The surface that this nanobody covered, on a bacterial thioredoxin-like fold domain-containing protein, consisted of a short helix, the loop after it, and a neighbouring cysteine-bearing loop. Nobody measured binding here: every structure and outcome came from a prediction model.

The target sequence: MKIEVLGPGCKRCDQLYDNVKSAILGDEGATGIHLEKINDIHYFAKMGVFMTPGLIINGKTVSAGKVLSVEEIKAKIKENL

The starting nanobody: QVQLQESGGGLVQAGGSLRLSCAASGRLYSDDSMGWFRQAPGTEREFVAAIFVGDGSTYYADSVKGRFTISIDKAKNTVYLQMNSLKPEDTAVYYCAARRGISPYDMPTYWGQGTQVTVSS

The predicted pose of the binder on its target:
């Protein structure tokens, strides 16, 4: 599973990234998850992320413009297994 | 601050065509992206198409690829969405959006007021 956090490095973008890290660490079976930060304005446009931060799971945009909670991220991960 | 004004919406029969326009106030910069989103009642706003102002690169949602074309006239500060082979499922309010390039601060996205597109079967 590949998870990407899209953003220019703003506070909200960093908070989402930290929340994703916490969601992965809180999942004892999450050894196959690759997490990246992406700061590439062409990729933002490609993924339809006009409001940062963006959250991408396995190449699919699952959220934009929101700082999802740890619980919301766990739910998004489960939905995309 | 950018203000966006959509026009060109309306009622059209399935298989028909419409062209939406989005006039932007102020200057568009090379790092800016312009795009179209749509929202049907009871759904979330959905990405439709985007254009990167600098090099004119275009991107489309899978549901519209091959039918819709985004373009920009930089001299008029206007973005267009040509919609061909329209289907009833394309019925929605269409919103123009502008996103400034990368910033160290969380900057708001600018949205238009929306224009209704209704595709009858």
């Amino acid at each position: 599973m590949k998870i990407e956090v899209l953003g220019p490095g703003c506070k909200r973008c960093d908070q989402l990234y930290d929340n994703v890290k916490s969601a992965i660490l809180g999942d004892e079976g999450a050894t196959g998850i690759h997490l990246e930060k992406i700061n590439d304005i062409h990729y933002f446009a490609k993924m339809g992320v006009f409001m940062t931060p963006g959250l991408i799971i396995n190449g699919k945009t699952v959220s934009a413009g929101k700082v999802l909670s740890v619980e919301e991220i766990k739910a998004k991960i489960k939905e995309n297994l | 601050q950018v203000q966006l004004q959509e026009s060109g919406g309306g009622l059209v029969q399935a298989g028909g065509s419409l062209r939406l326009s989005c006039a932007a106030s102020g200057r568009l910069y090379s790092d800016d992206s312009m795009g179209w989103f749509r929202q049907a009642p009871g759904t979330e706003r959905e990405f439709v198409a985007a254009i990167f102002v600098g090099d004119g690169s275009t991107y489309y949602a899978d549901s519209v690829k091959g039918r819709f074309t985004i373009s920009i006239d930089k001299a008029k500060n206007t973005v267009y969405l040509q919609m061909n082979s329209l289907k009833p499922e394309d019925t929605a309010v269409y919103y123009c959006a502008a996103r400034r390039g990368i910033s160290p601060y969380d900057m708001p996205t600018y949205w238009g007021q929306g224009t209704q597109v209704t595709v009858s079967s």

Residues were numbered sequentially along each chain, without an antibody numbering scheme. The target's helix offered I41, H42, F44, A45 and K46, and the following loop ran from G48 through F50 and M51 to T52. The other loop held P8, G9 and C10, with K11 and R12 just beyond. Every swap was made in the nanobody, and each mutant was compared with the current lead, initially the starting design.

## Mutant 1

We began with A97T+A98D+T109W in CDR3. A97 rested against target F50, and A98 grazed it. T109 hydrogen-bonded to the F50 backbone and touched both F50 and M51.

The mutant ranked far worse, and the model could not place it reliably. Added bulk and charge may have left F50 a poorer place to sit.

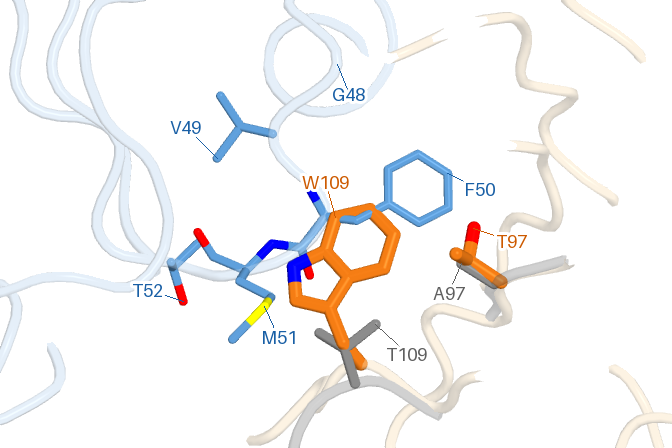
T109W and A97T overlaid on the earlier pose near target F50 and M51, with old side chains gray, new ones orange and target residues blue. Each close-up shows one of several predicted models, with close polar atoms joined by dashes; the discussion ignores those that don't recur across predictions.

## Mutant 2

Next came D55P+Y59N+P104M. In CDR2, D55 brushed target H42 and Y59 lay across A45 and K46. In CDR3, P104 just reached C10.

This combination ranked far worse, with no dependable pose. Asparagine offers the helix less surface than tyrosine, though adding one proline and removing another could also have reshaped the loops.

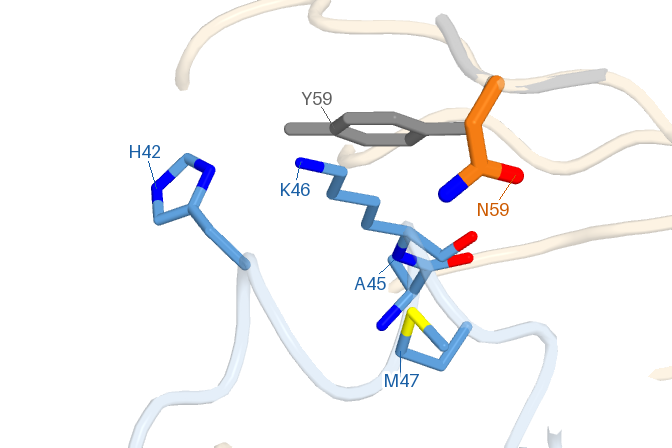
Y59N overlaid on the earlier pose beside target H42, A45 and K46.

## Mutant 3

R99H+Y105D changed two CDR3 residues: R99, which leaned on target F50, and Y105, which skimmed C10.

The pair ranked far worse and yielded no trustworthy complex. Perhaps a short, rigid histidine could not follow the F50 ring as arginine's long stem had.

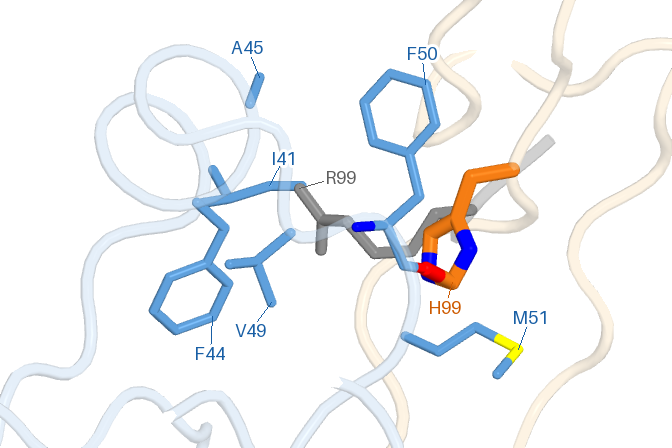
R99H near target F44, F50 and M51.

## Mutant 4

In Y59R+I102K, the old tyrosine covered target A45 and K46, while the isoleucine met P8, N39 and I41.

It ranked far worse, and its placement was uncertain. Both swaps brought positive charge to largely nonpolar contacts, one beside the target's own K46, which may have been costly.

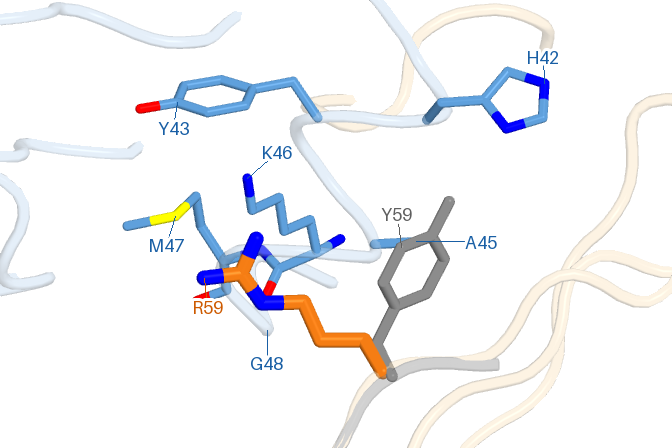
Y59R overlaid on the earlier pose near target A45 and K46.

## Mutant 5

D55N+A97I altered the aspartate at the edge of target H42 and the alanine against F50.

The result ranked far worse, without a credible pose. Isoleucine may have crowded F50, although the lost charge near H42 could also have mattered.

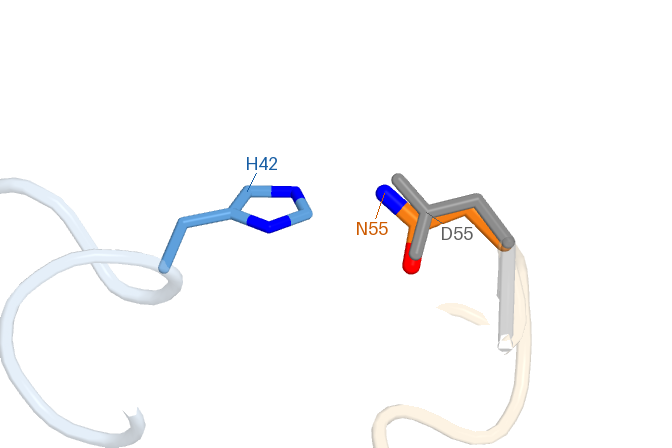
D55N overlaid on the earlier pose next to target H42.

## Mutant 6

Then came F52R+Y105D+P108E. F52, in CDR2, sat against target I41 and H42. Y105 lightly touched C10, and P108 had no consistent partner.

The trio ranked far worse, and the model settled on no clear arrangement. Arginine was plausibly a poor neighbour for hydrophobic I41, but it was one of three new charges.

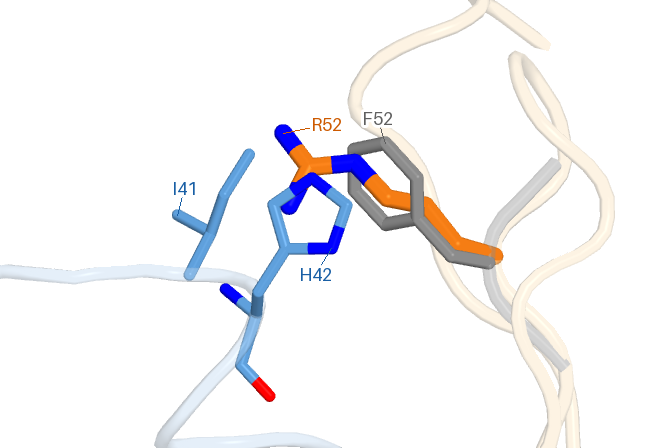
F52R overlaid on the earlier pose by target I41 and H42.

## Mutant 7

G35S+D106N changed a CDR1 glycine just within reach of target F50, and a CDR3 aspartate that touched C10 and formed a salt bridge with R12.

This one ranked far worse, with no reliable pose to inspect. Neutral asparagine cannot form a salt bridge, a possible cause that could not be separated from the serine's effect.

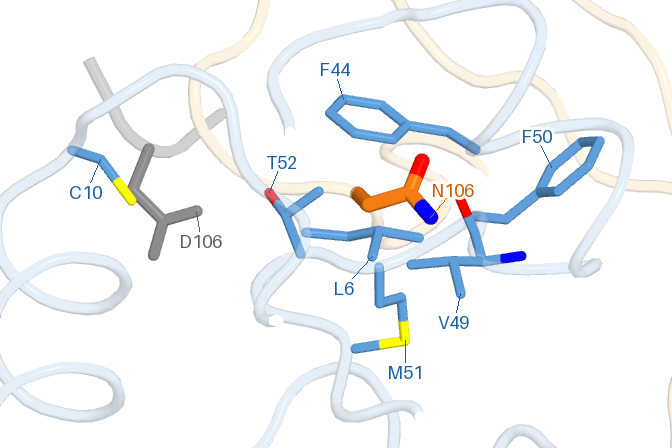
D106N overlaid on the earlier pose near target C10, F50 and T52.

## Mutant 8

F52I+Y105D revisited the phenylalanine on target I41 and H42 and the tyrosine grazing C10.

The mutant ranked far better and became the current lead. I52 kept the I41 contact, D105 still only grazed C10, and nanobody I102 let go of N39 and I41. Those contacts did little to explain the gain. A compact hydrophobic residue may have seated more easily against the helix. Y105D had also appeared in mutants 3 and 6, so any benefit from it depended on its company.

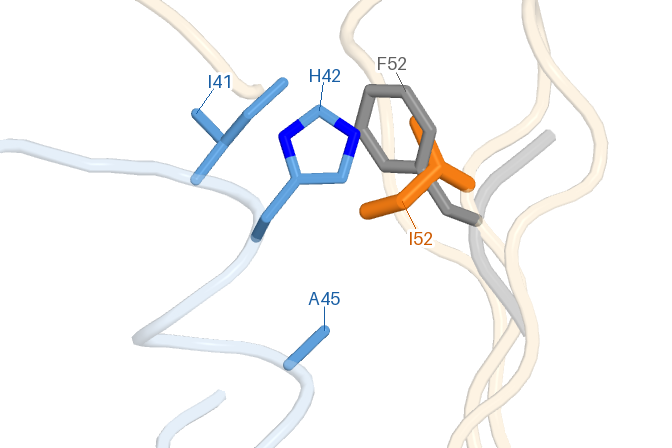
F52I beside target I41, H42 and A45.

## Mutant 9

On this new background came S33D+D55F. S33, in CDR1, touched target F50, and D55 now hydrogen-bonded to H42.

The pair ranked far worse and could not be positioned with confidence. A carboxylate beside F50 would probably be costly to bury, and phenylalanine could not supply the side-chain hydrogen bond to H42.

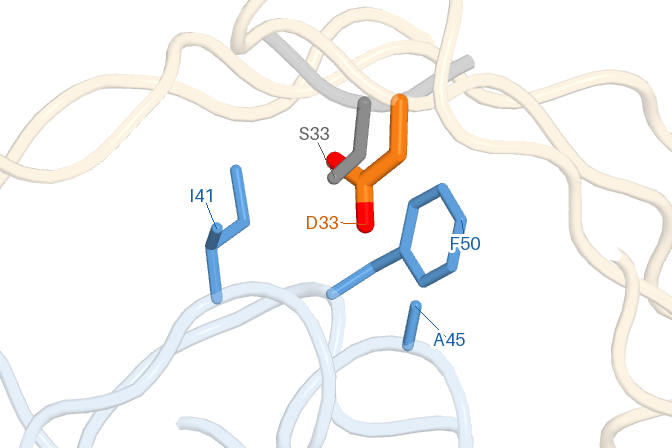
S33D near target I41, A45 and F50.

## Mutant 10

S33N+A97G+P104A changed two residues bordering target F50 and a proline that skimmed P8, G9 and C10.

It ranked worse. N33 reached A45 as well as F50, and A104 made a backbone-to-backbone hydrogen bond with C10, but G97 scarcely met F50. Losing alanine's methyl group, or loosening CDR3, may have outweighed the new contacts.

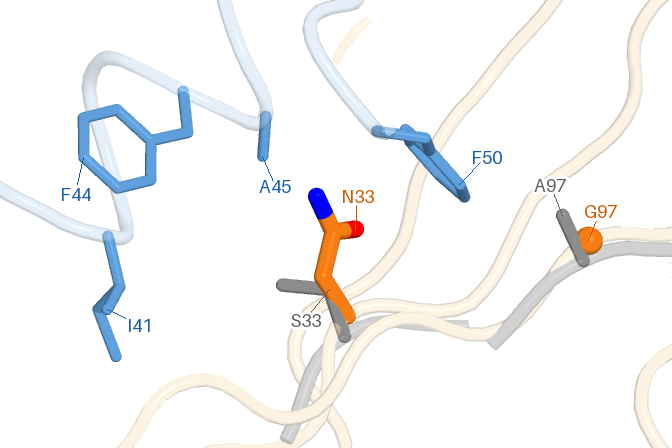
S33N and A97G near target A45 and F50.

## Mutant 11

In Y59F+D106H+T109M, the tyrosine now spanned target H42, A45 and K46. D106 touched C10 and paired with R12, while T109 lay against F50 and M51 and hydrogen-bonded to the F50 backbone.

These swaps ranked far worse. F59 kept the tyrosine's partners and M109 still touched F50 and M51, but the hydrogen bond vanished and H106 had no stable contact. Elsewhere on the nanobody, M107 gained P8 and W111 lost M51. The missing polar links seemed the likeliest cause.

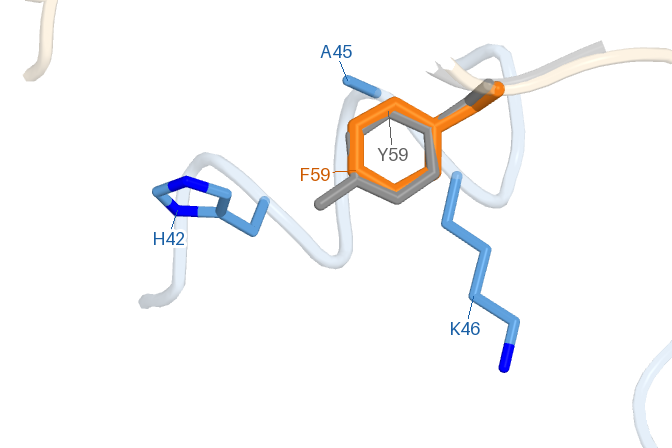
Y59F against target H42, A45 and K46.

## Mutant 12

I52R+R99I replaced the isoleucine on target I41 and the arginine now lying against F44 and F50.

The mutant ranked far worse, and the pose shifted. R52 left I41 to hydrogen-bond with H42, while I99 touched I41 and F50 but not F44. Nanobody E44 gained a salt bridge to target K66, but S33 lost F50 and D55 lost its bond to H42. As in mutant 6, arginine at 52 may have suited the hydrophobic helix face poorly.

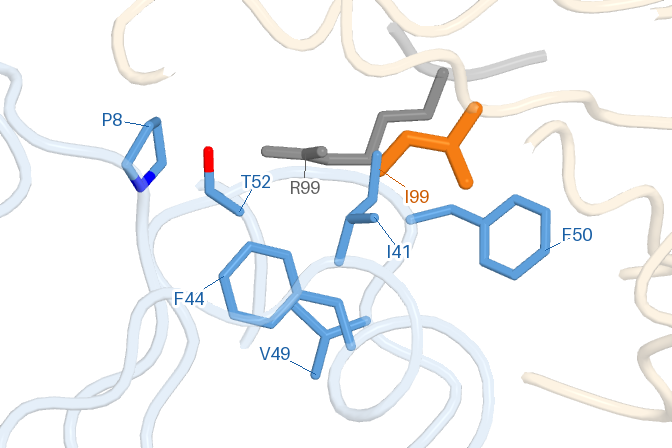
R99I near target I41, F44 and F50.

## Mutant 13

D55W+Y59H+T109V changed the hydrogen-bonding partners of target H42 and the F50 backbone, along with the tyrosine across H42, A45 and K46.

Together they ranked far worse. W55 and V109 kept their neighbours but lost the hydrogen bonds, and H59 no longer reached H42. Nanobody R99 picked up a bond to the F50 backbone, and I52 extended to H42 and A45, apparently without making up the difference.

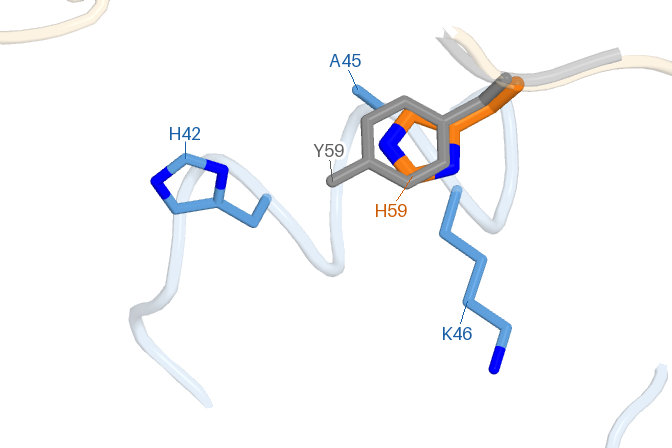
Y59H beside target H42, A45 and K46.

## Mutant 14

Next was S33I+R99M+G101L. S33 touched target F50, R99 lay against F44 and F50, and G101 in CDR3 only brushed I41.

This mutant ranked better and took over as the current lead. I33 bridged I41, A45 and F50, M99 retained both aromatic partners, and L101 met P8. Nanobody M107 also reached P8 and F44, and I52 reached H42, while W111 lost M51. Fuller hydrophobic coverage was the probable reason, though no single swap could claim the credit.

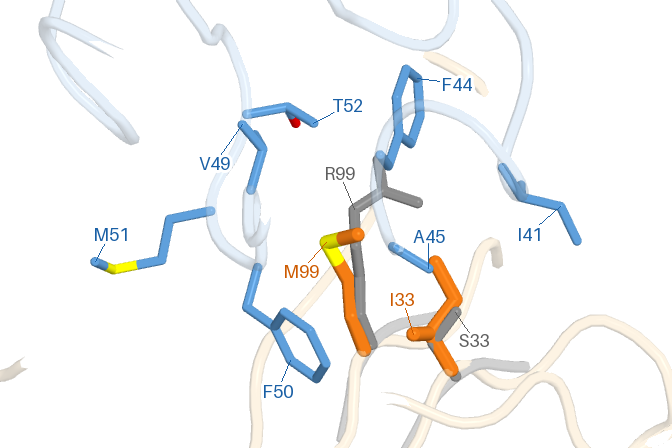
R99M and S33I among target I41, F44, A45 and F50.

## Mutant 15

D31N+G35F changed two CDR1 residues, one against target I41 and the other at the fringe of F50.

It ranked about the same, so the current lead stayed. N31 kept I41, and F35 reached A45, G48 and F50. Nanobody I33, A50 and A97 all lost F50, while W111 gained it and M99 gained M51. The new ring seemed to trade one set of contacts for another.

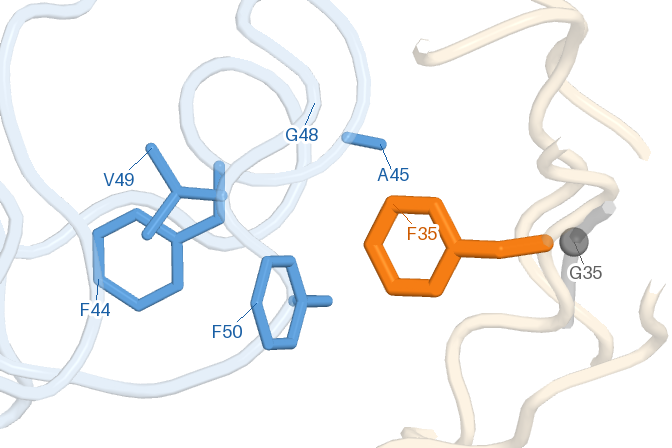
G35F near target A45, G48 and F50.

## Mutant 16

I33W+A50I+M99K altered three neighbours of target F50. I33 also touched I41 and A45, A50 touched A45, and M99 touched F44.

The combination ranked far worse, leaving no convincing pose. Two larger side chains may have overfilled the space. Lysine added a charge too, although arginine had been accommodated there earlier.

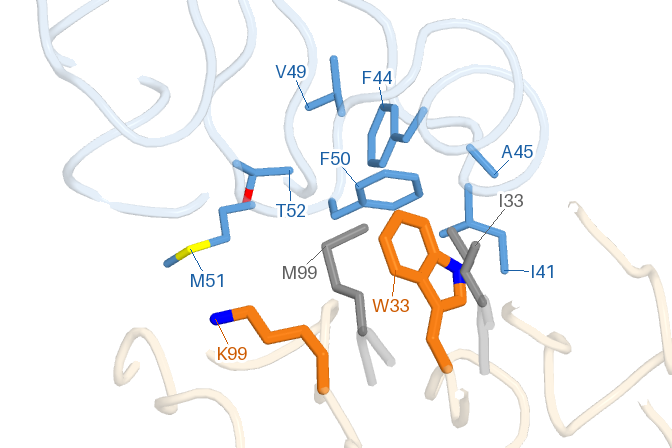
I33W and M99K near target I41, F44 and F50.

## Mutant 17

In M99L+D105Y+T109V, the methionine spanned target F44 and F50. D105 now touched C10 and hydrogen-bonded to the K11 backbone, while T109 met M51 and bonded to the F50 backbone.

The mutant ranked worse. L99 and V109 touched only F50, Y105 merely skimmed the cysteine loop, and nanobody L101 lost P8. New contacts from I52 to A45 and from W111 to M51 evidently did not offset the lost hydrogen bonds and shorter reach.

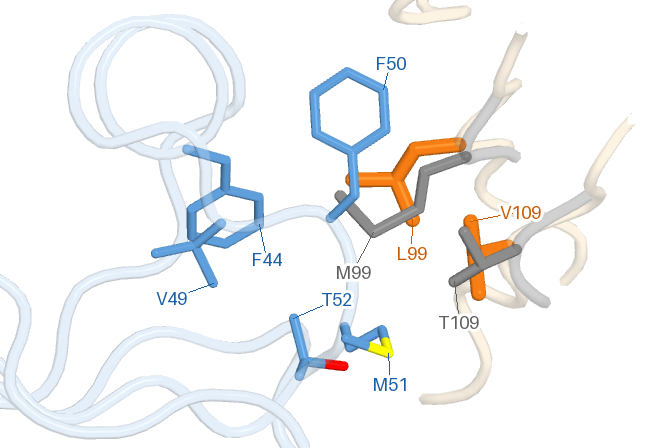
M99L and T109V by target F44, F50 and M51.

## Mutant 18

Y59M+M99L+L101I changed the tyrosine along target H42, A45 and K46, the methionine on F44 and F50, and the leucine on P8.

It ranked far worse, with no secure placement. All three replacements were hydrophobic, which suggested that shape mattered as well as greasiness.

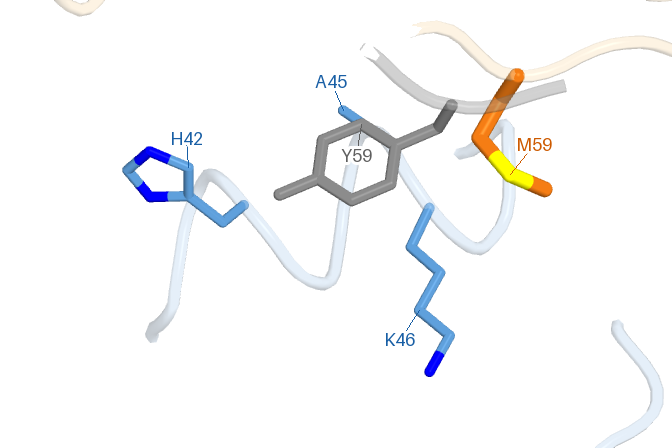
Y59M overlaid on the earlier pose beside target H42, A45 and K46.

## Mutant 19

S57V+M99I+D105T changed a CDR2 serine grazing target H42, the methionine against F44 and F50, and the aspartate that touched C10 and bonded to the K11 backbone.

This set ranked far worse. V57 found no lasting partner, I99 lost F44, and T105 touched only G9. Nanobody M107 gained T52 and W111 gained M51, but D31 and I52 lost I41, and Y59 lost H42. The hold on both the helix and the cysteine loop appeared to loosen.

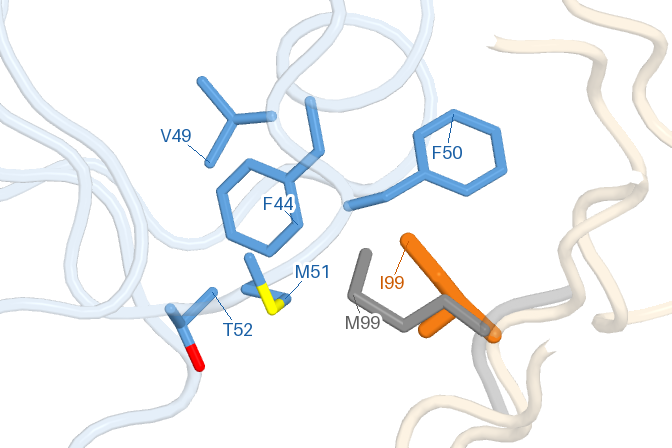
M99I near target F44 and F50.

## What this target wanted

The best design was mutant 14, which carried S33I+F52I+R99M+G101L+Y105D. It ranked far better than the start and had a confidently predicted interface.

Its sequence: QVQLQESGGGLVQAGGSLRLSCAASGRLYSDDIMGWFRQAPGTEREFVAAIIVGDGSTYYADSVKGRFTISIDKAKNTVYLQMNSLKPEDTAVYYCAAMRLISPDDMPTYWGQGTQVTVSS

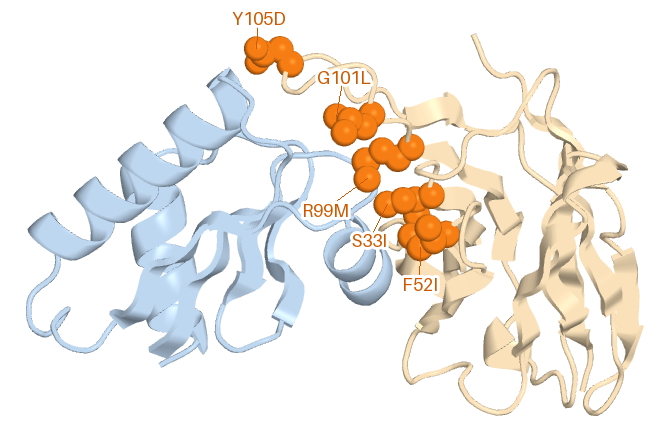
The final complex, with the target pale blue, the nanobody pale orange and side chains differing from the start as orange spheres.

The predictions favored a close hydrophobic fit around target F50, I41, F44 and A45. On the nanobody, that meant isoleucine at 33 and 52, small alanines at 50 and 97, and framework F37 against F50. Position 99 seemed to need a long, flexible side chain: methionine and arginine could reach both F44 and F50, whereas leucine and isoleucine missed F44. Y59 covered the helix, and L101, P104 and M107 covered target P8.

Around that core, the predictions favored short polar side chains with specific partners: D55 for target H42, D105 for the K11 backbone, and T109 for the F50 backbone. D106 also seemed worth keeping, although its early salt bridge with R12 was not among the final contacts.

They disfavored mutants that put arginine at 52 or aspartate at 33, enlarged the alanines beside F50, replaced Y59, or gave up those hydrogen bonds. Because swaps always came in groups, each of these preferences remained an inference from modelled complexes.